# Nanobody design against an FRG domain-containing protein

The target is an FRG domain-containing protein from Gammaproteobacteria.

Target sequence: MNNEINCISDYLTLAPALESDVLLLFRGQGGHFPLHPKIARNDPHQDTTALEKEMLGELSRRLASNSGFTTMSEWDKLAYAQHYGLATRLLDWTTNPLVALWFACSDLDETSDGRVYMIVTTENMFLDAAKDRSPFYLSRTKIWKPNINNSRIASQNGWFTVHRYSKKDNQFVHLGANKEFSNEIISRVVPGNRKAALLKQLDKLGINHEFIYQGVEGTCNYINWMNGIR

Starting nanobody, numbered sequentially like the target: DVQLVESGGGLVQPGGSLRLSCAASGDIPGGGERGWYRQAPGKQRELVATIAGSGYKQYADSVKGRFTISRDNAKNTVYLQMNSLRPEDTAVYYCNADPVGDLRAPGGYWGQGTLVTVSS

The predicted pose of the binder on its target:
């Protein structure tokens, strides 16, 4: 009730992005989990920096004949890798609050309350192209506006946080505990029993599997959902 | 051990003003969003106003233009200035702290409430 999203209208009161002078970034999750990139979810205390560079190098080796990929910057290669499911230090955000709400509801787990997180951004959070030359050697976690090099970034209005391993803290510090972000993160609860109804409302507004994932796989998943098939 | 203590409630005539305060004792991990909620007799608790660390604010439509939320981070205190009070503002007012980083407190921290009565 207090911080709960029970319908789209209550949610839009929370996320007045159209009237805000401040950039707001949204992320939906099926539960109240630490805000960690995939590379850090199993063990945030492991310094995966060297492993991540090796993984991106292996992708590059396997895609050596793809001229579109081989000419990308290291940053663009990382975003490409994230798009195709490689575990990276990127965490997905969106400027579209309805996209985030979809992700909070999409697991359809009525026994688990979802969450929508909102970053009220400040200038010191943003990547500085002149100083931040590599995603693997950042002095702190940063917000990054990627190039639009795939349809999912375009449809989802996708942004990233680029997380670093902190040798001082001996871990990836999730954003909720990161002193440079935590004061500016707002959380709202999606009751588990409201997820199915919210997905139907989102679909009427054009936000569904087909919109989110683009392509044949997304269309097939959407058709399954329309017919009650998970 | 975190406690939130509201103060400043009372009886006031319509059109009057009150200022509520919410002091936090103890260390609230991550800081985060602070807010005021209210619950009228027989009704569900509703959001009144929230404020993030940078001063980003949200208000319920019913109080916009009449209520102002503010925070003093040095004193770990949040205020609600309530002007042009109406009988329908009568409620118990609760303050809230919702630190995203504190996974032990999934609903955040709540005060015990302070009663505001608007009556002639």
């Amino acid at each position: 009730m207090n911080n709960e999203i029970n319908c789209i209208s209550d949610y839009l009161t929370l996320a007045p992005a159209l009237e805000s002078d401040v950039l707001l970034l949204f992320r939906g999750q099926g539960g109240h989990f630490p805000l960690h990139p995939k590379i850090a979810r199993n063990d945030p205390h492991q310094d995966t920096t060297a492993l991540e560079k090796e993984m991106l190098g292996e992708l590059s080796r396997r895609l050596a004949s793809n001229s579109g990929f081989t000419t990308m910057s290291e940053w663009d290669k990382l975003a490409y890798a994230q798009h195709y499911g490689l575990a990276t230090r990127l965490l997905d955000w969106t400027t579209n609050p309805l996209v985030a709400l979809w992700f909070a509801c999409s697991d359809l787990d009525e026994t688990s309350d979802g969450r929508v997180y909102m970053i009220v951004t400040t200038e010191n959070m943003f990547l500085d192209a002149a100083k931040d030359r590599s995603p693997f050697y950042l002095s702190r976690t940063k917000i990054w506006k990627p190039n639009i090099n795939n349809s999912r970034i375009a449809s989802q209005n996708g942004w990233f946080t680029v997380h670093r391993y902190s040798k001082k803290d001996n871990q990836f510090v999730h954003l909720g505990a990161n002193k440079e972000f935590s004061n500016e993160i707002i959380s709202r609860v999606v009751p588990g029993n409201r997820k199915a109804a919210l997905l139907k409302q989102l679909d009427k507004l054009g936000i569904n599997h087909e919109f989110i994932y683009q392509g044949v796989e997304g269309t097939c998943n959407y058709i399954n959902w329309m017919n009650g098939i998970r | 051990d975190v406690q939130l203590v509201e103060s400043g409630g009372g009886l006031v005539q319509p059109g009057g003003s009150l200022r509520l305060s919410c002091a936090a004792s103890g260390d609230i991990p991550g800081g985060g969003e602070r807010g005021w909620y209210r619950q009228a007799p027989g009704k569900q608790r509703e959001l009144v106003a929230t404020i993030a660390g940078s001063g980003y604010k949200q208000y319920a439509d019913s109080v916009k233009g009449r209520f102002t939320i503010s925070r003093d981070n040095a004193k770990n205190t949040v205020y609600l200035q309530m002007n042009s009070l109406r009988p329908e503002d009568t409620a118990v007012y609760y303050c809230n702290a919702d630190p995203v980083g504190d996974l032990r407190a999934p609903g955040g921290y709540w005060g015990q409430g302070t009663l505001v009565t608007v009556s002639s």

All structures here are predicted, and each effect comes from a computed assessment of the interface rather than a measurement.

## G53Y

The binder's G53, in CDR2, forms a backbone-to-backbone hydrogen bond with the target's N183. With tyrosine here, the modelled interaction gets weaker.

Y53 rests against N183, but the backbone bond is gone. The binder gains hydrogen bonds from G31 to the target's N183 and from D98 to its S187, while W110 loses contact with the target's N2. The ring probably disrupts a close backbone pairing that glycine allows.

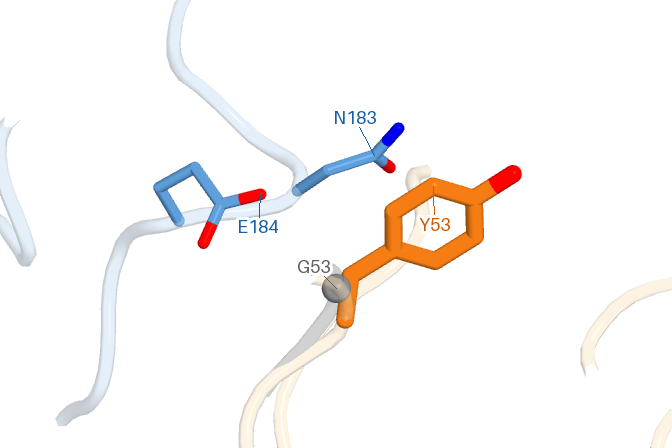
G53Y beside the target's N183 and E184, with the old residue in gray, the new side chain in orange and target residues in blue. Here and below, any dashes link polar atoms that lie close in one sampled model; the description keeps to bonds found in a majority of the models.

## G101R + L103I

In CDR3, G101 pairs its backbone with the target's G176, and L103 lies against the target's H32 and P34. The double mutant has a much weaker modelled interaction.

It has no reliable predicted placement, so new contacts cannot be assigned. Arginine might crowd the backbone pairing, or isoleucine's earlier branch might fit poorly, but the two effects cannot be separated.

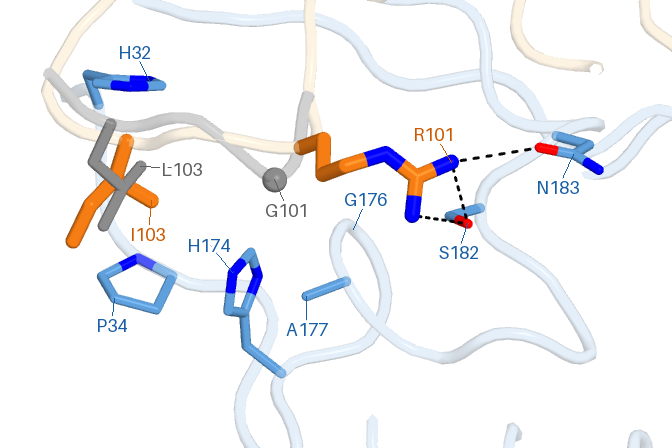
G101R + L103I with the target's H32, P34, H174 and G176 among the residues shown.

## Y56V + L103T

CDR2's Y56 covers a hydrophobic patch formed by the target's L24, M118, V120 and I186, while L103 touches its H32 and P34. Together, these substitutions weaken the modelled interaction sharply.

The binding position becomes uncertain. Both side chains are shorter and threonine is more polar, so lost nonpolar contact is plausible at either site.

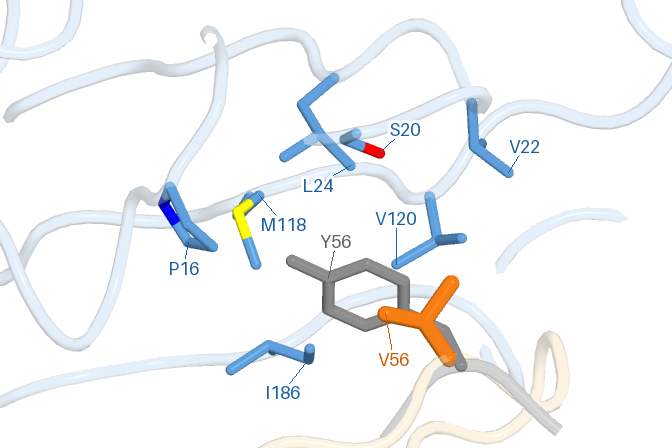
Y56V, laid onto the earlier design's pose, near the target's L24, M118, V120 and I186.

## V100A

V100, in CDR3, sits against the target's Y117, G176 and I185. Alanine gives a weaker modelled interaction.

The prediction no longer settles on a dependable arrangement. Valine's two methyl groups probably fill space that alanine leaves empty.

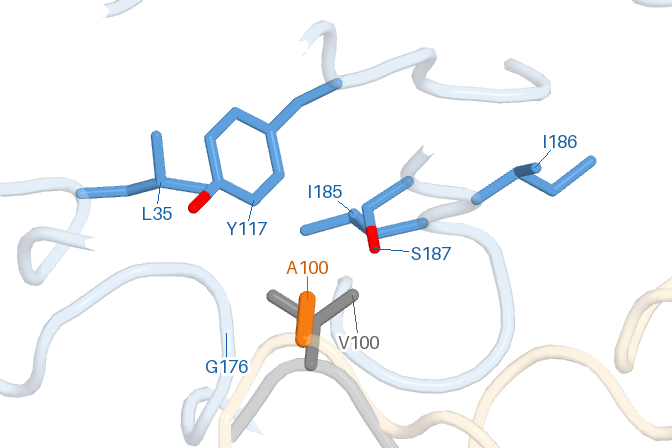
V100A with the target's Y117, G176, I185 and neighbouring residues.

## G30N

CDR1's G30 hydrogen-bonds through its backbone to the target's S182. The modelled interaction becomes far weaker with asparagine.

This mutant cannot be placed with confidence, and the contacts offer no explanation.

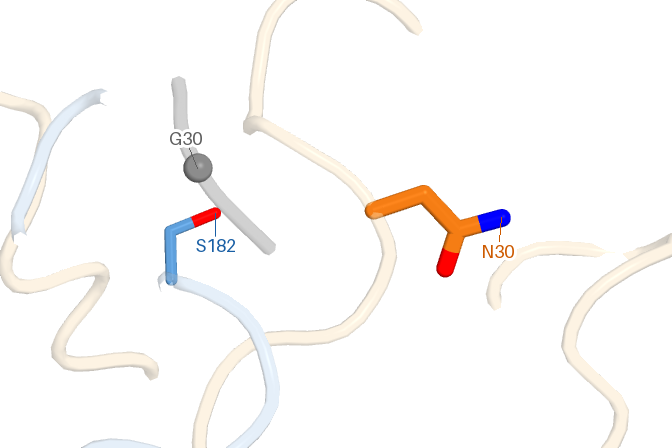
G30N, laid onto the earlier design's pose, beside the target's S182.

## Q58I

Q58, in CDR2, touches the target's L14 and hydrogen-bonds to both the L14 backbone and the target's R188. Isoleucine makes the modelled interaction much stronger, and this mutant becomes the best design so far.

I58 gives up both bonds and leans on the target's P16, while the binder's Y56 loses contact with the target's I186. A nonpolar side chain probably suits the proline ring, and glutamine's bonds may have offered little advantage over bonds to water.

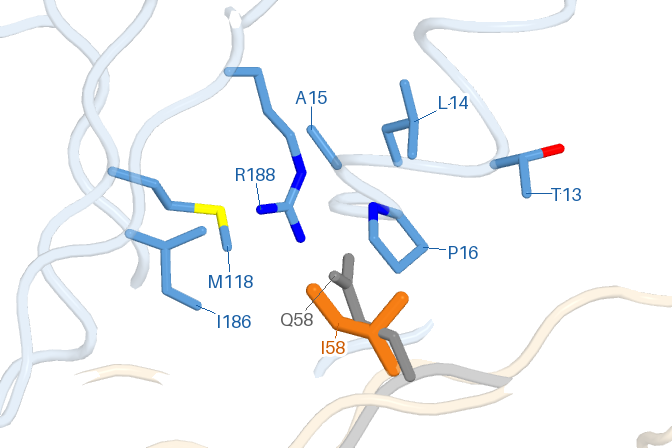
Q58I near the target's L14, P16 and R188.

## G30I + S54Y

In the Q58I design, G30 only grazes the target's N183. CDR2's S54 hydrogen-bonds to the target's E184 through both backbone and side chain. The pair of substitutions leaves the modelled interaction far weaker.

No trustworthy arrangement emerges. Tyrosine cannot put a hydroxyl where serine does, which may matter, but G30I could also be responsible.

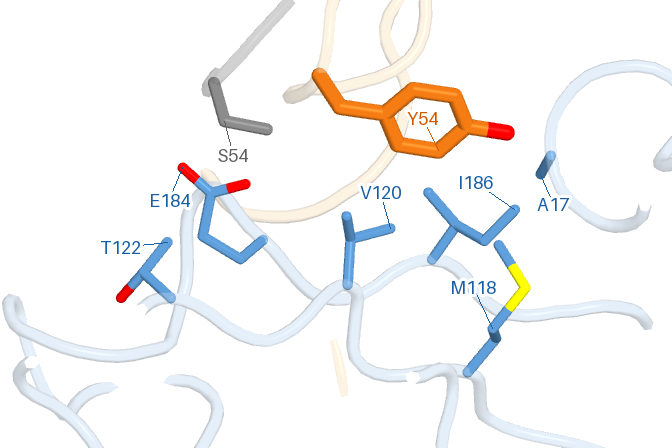
S54Y near the target's V120, T122, E184 and I186.

## G31R

CDR1's G31 makes a backbone hydrogen bond to the target's N183 in the best design so far. The modelled interaction weakens with arginine.

R31 keeps that bond, but its side chain finds no partner. The binder's G32 loses its own bond to N183, and K64 loses a salt bridge to the target's E19, although D98 gains a hydrogen bond to the target's N3. Replacing glycine may shift the loop enough to disturb its neighbour.

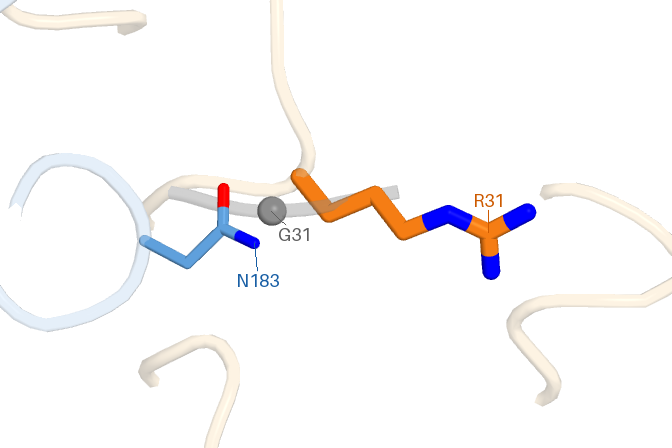
G31R beside the target's N183.

## A52V

CDR2's A52 makes only faint contact with the target's V120, N183, E184 and I186. Valine strengthens the modelled interaction and is carried forward with Q58I.

V52 fits against V120, E184 and I186. Its extra methyl groups seem to fill a largely hydrophobic gap, outweighing the loss of the salt bridge from the binder's K64 to the target's E19.

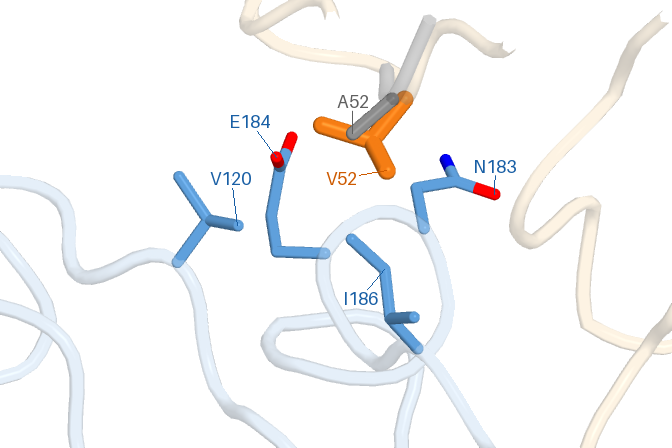
A52V among the target's V120, N183, E184 and I186.

## G32Y

The backbone of G32, in CDR1, hydrogen-bonds to the target's N183. Tyrosine produces a far weaker modelled interaction.

Y32 loses the bond and merely brushes N183. Elsewhere, the binder's Y37 trades contact with the target's N2 for a hydrogen bond to N3, and Y56 reaches the target's V22. A side chain at position 32 probably keeps the backbone from approaching N183 properly.

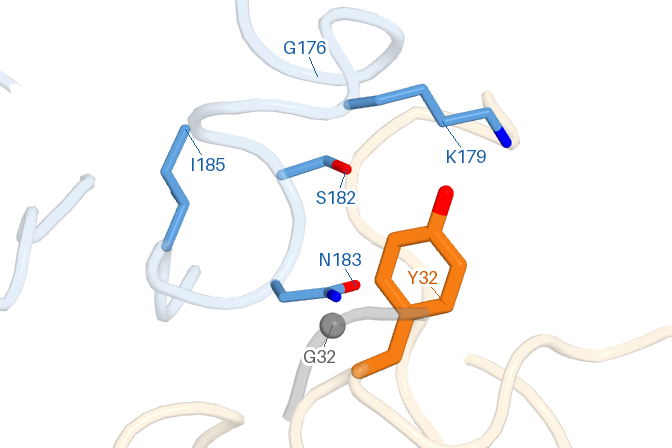
G32Y near the target's S182, N183 and I185.

## Y56D

Y56 now lies against the target's L24 and V120. On changing it to aspartate, the modelled interaction gets much weaker.

The nanobody docks differently, with D56 touching and hydrogen-bonding to the target's S139. A short, charged side chain is a poor match for the hydrophobic patch, which probably explains the move. The earlier mutant containing Y56V is also consistent with a need for a large ring here.

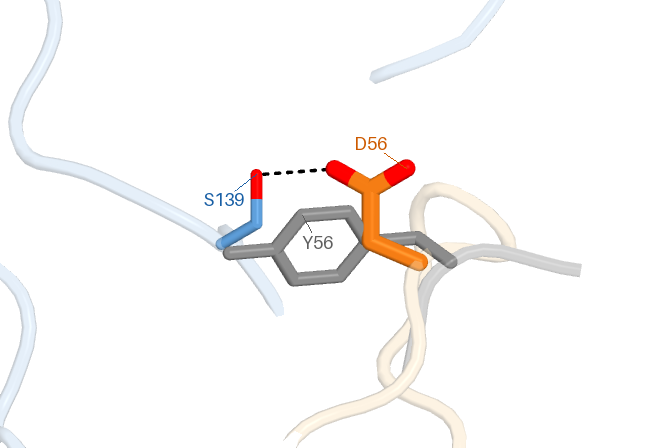
Y56D beside the target's S139, with the old binder laid onto the new pose.

## G32W

This substitution again replaces the glycine whose backbone bonds to the target's N183. The modelled interaction is greatly weakened.

Like tyrosine, tryptophan loses the bond and hardly touches N183. Its large ring apparently finds nothing to compensate.

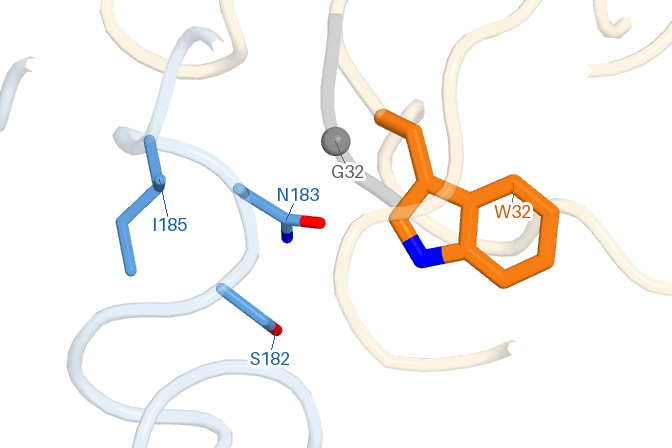
G32W near the target's S182, N183 and I185.

## S54R

S54 holds the target's E184 with backbone and side-chain hydrogen bonds. With arginine, the modelled interaction turns out much weaker.

R54 keeps the backbone bond, forms a salt bridge with E184 and touches the target's T122, while the binder's Y56 regains the target's M118. However, the binder's G30 and P106 lose backbone bonds to the target's S182 and R115, respectively, and framework L47 leaves the target's L14. Accommodating a long side chain may shift the whole binder, costing more than the salt bridge provides.

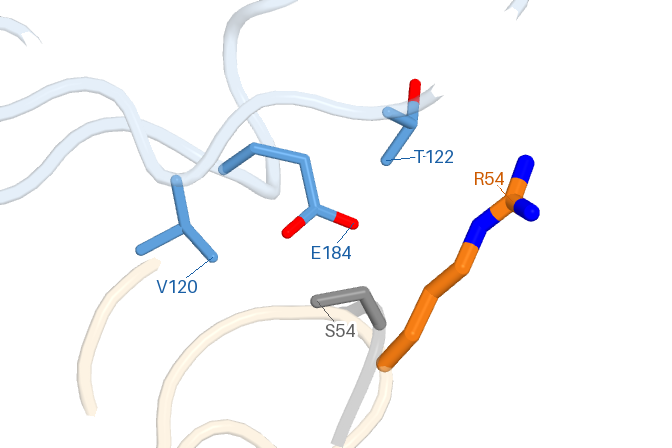
S54R near the target's V120, T122 and E184.

## G30Y + G107Y

In the best design so far, G30 makes a backbone hydrogen bond to the target's S182, and CDR3's G107 has no consistent target contact. The modelled interaction gets stronger, and both tyrosines are kept.

Y30 retains the S182 bond and lies against the target's A177. Y107 hydrogen-bonds to the target's D113 and touches its V189. The binder's Y56, V100 and L103 also gain contacts with the target's V22, S187 and H174, respectively. The rings probably extend the interface, though neither can be credited alone. Position 30 evidently can accept a side chain in this setting, despite the earlier mutants with asparagine and isoleucine.

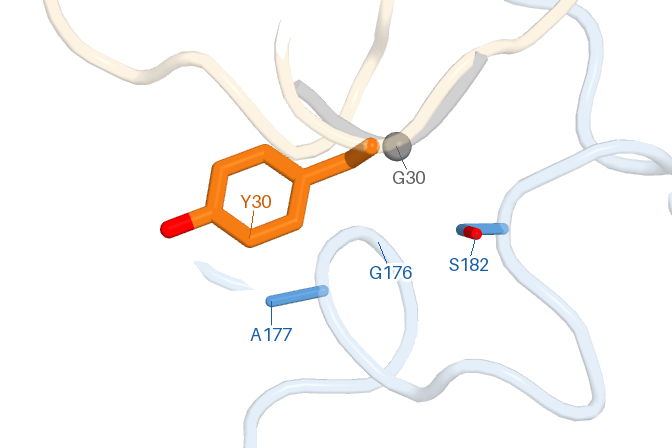
G30Y near the target's G176, A177 and S182.

## G32N

G32 still makes its backbone bond to the target's N183 in the design with both new tyrosines. Asparagine weakens the modelled interaction.

N32 loses the bond and only skims the target's S182, N183 and I185. The contacts just gained by the binder's Y56, V100 and L103 disappear too. All three replacements at position 32 break the same bond, suggesting that it depends on glycine's small size or backbone freedom.

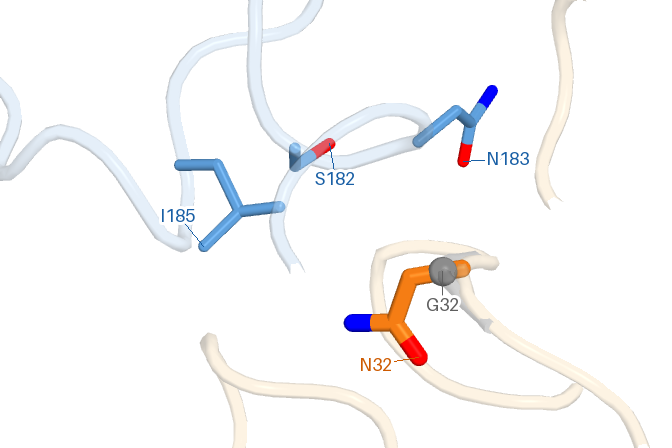
G32N near the target's S182, N183 and I185.

## Final design and target preferences

The best design overall carries G30Y + A52V + Q58I + G107Y. Its interface is predicted with confidence, and its modelled interaction is far stronger than the starting nanobody's.

Final sequence: DVQLVESGGGLVQPGGSLRLSCAASGDIPYGGERGWYRQAPGKQRELVATIVGSGYKIYADSVKGRFTISRDNAKNTVYLQMNSLRPEDTAVYYCNADPVGDLRAPYGYWGQGTLVTVSS

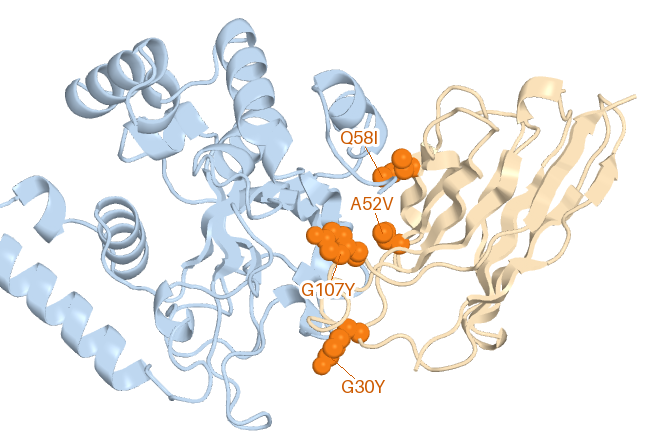
The final complex, with the target in pale blue, the binder in pale orange and side chains that differ from the start as orange spheres.

The predictions favor small binder residues along the target's S182 to E184 segment: glycine at 31, 32 and 53, and serine at 54. Hydrogen bonds here rely heavily on the backbone, and larger side chains do poorly even when one adds a salt bridge.

They favor nonpolar contact nearby: V52 against the target's V120 and I186, the Y56 ring over its V22, L24 and V120, I58 on its P16, and V100 against its Y117 and I185. Tyrosines at 30 and 107 are favored as a pair, reaching the target's A177, D113 and V189. G101 and L103 are reasonable to keep, though they were changed only in double mutants.

The predictions argue against shrinking V100, putting aspartate on the hydrophobic patch under Y56, or adding bulk where the two backbones approach closely.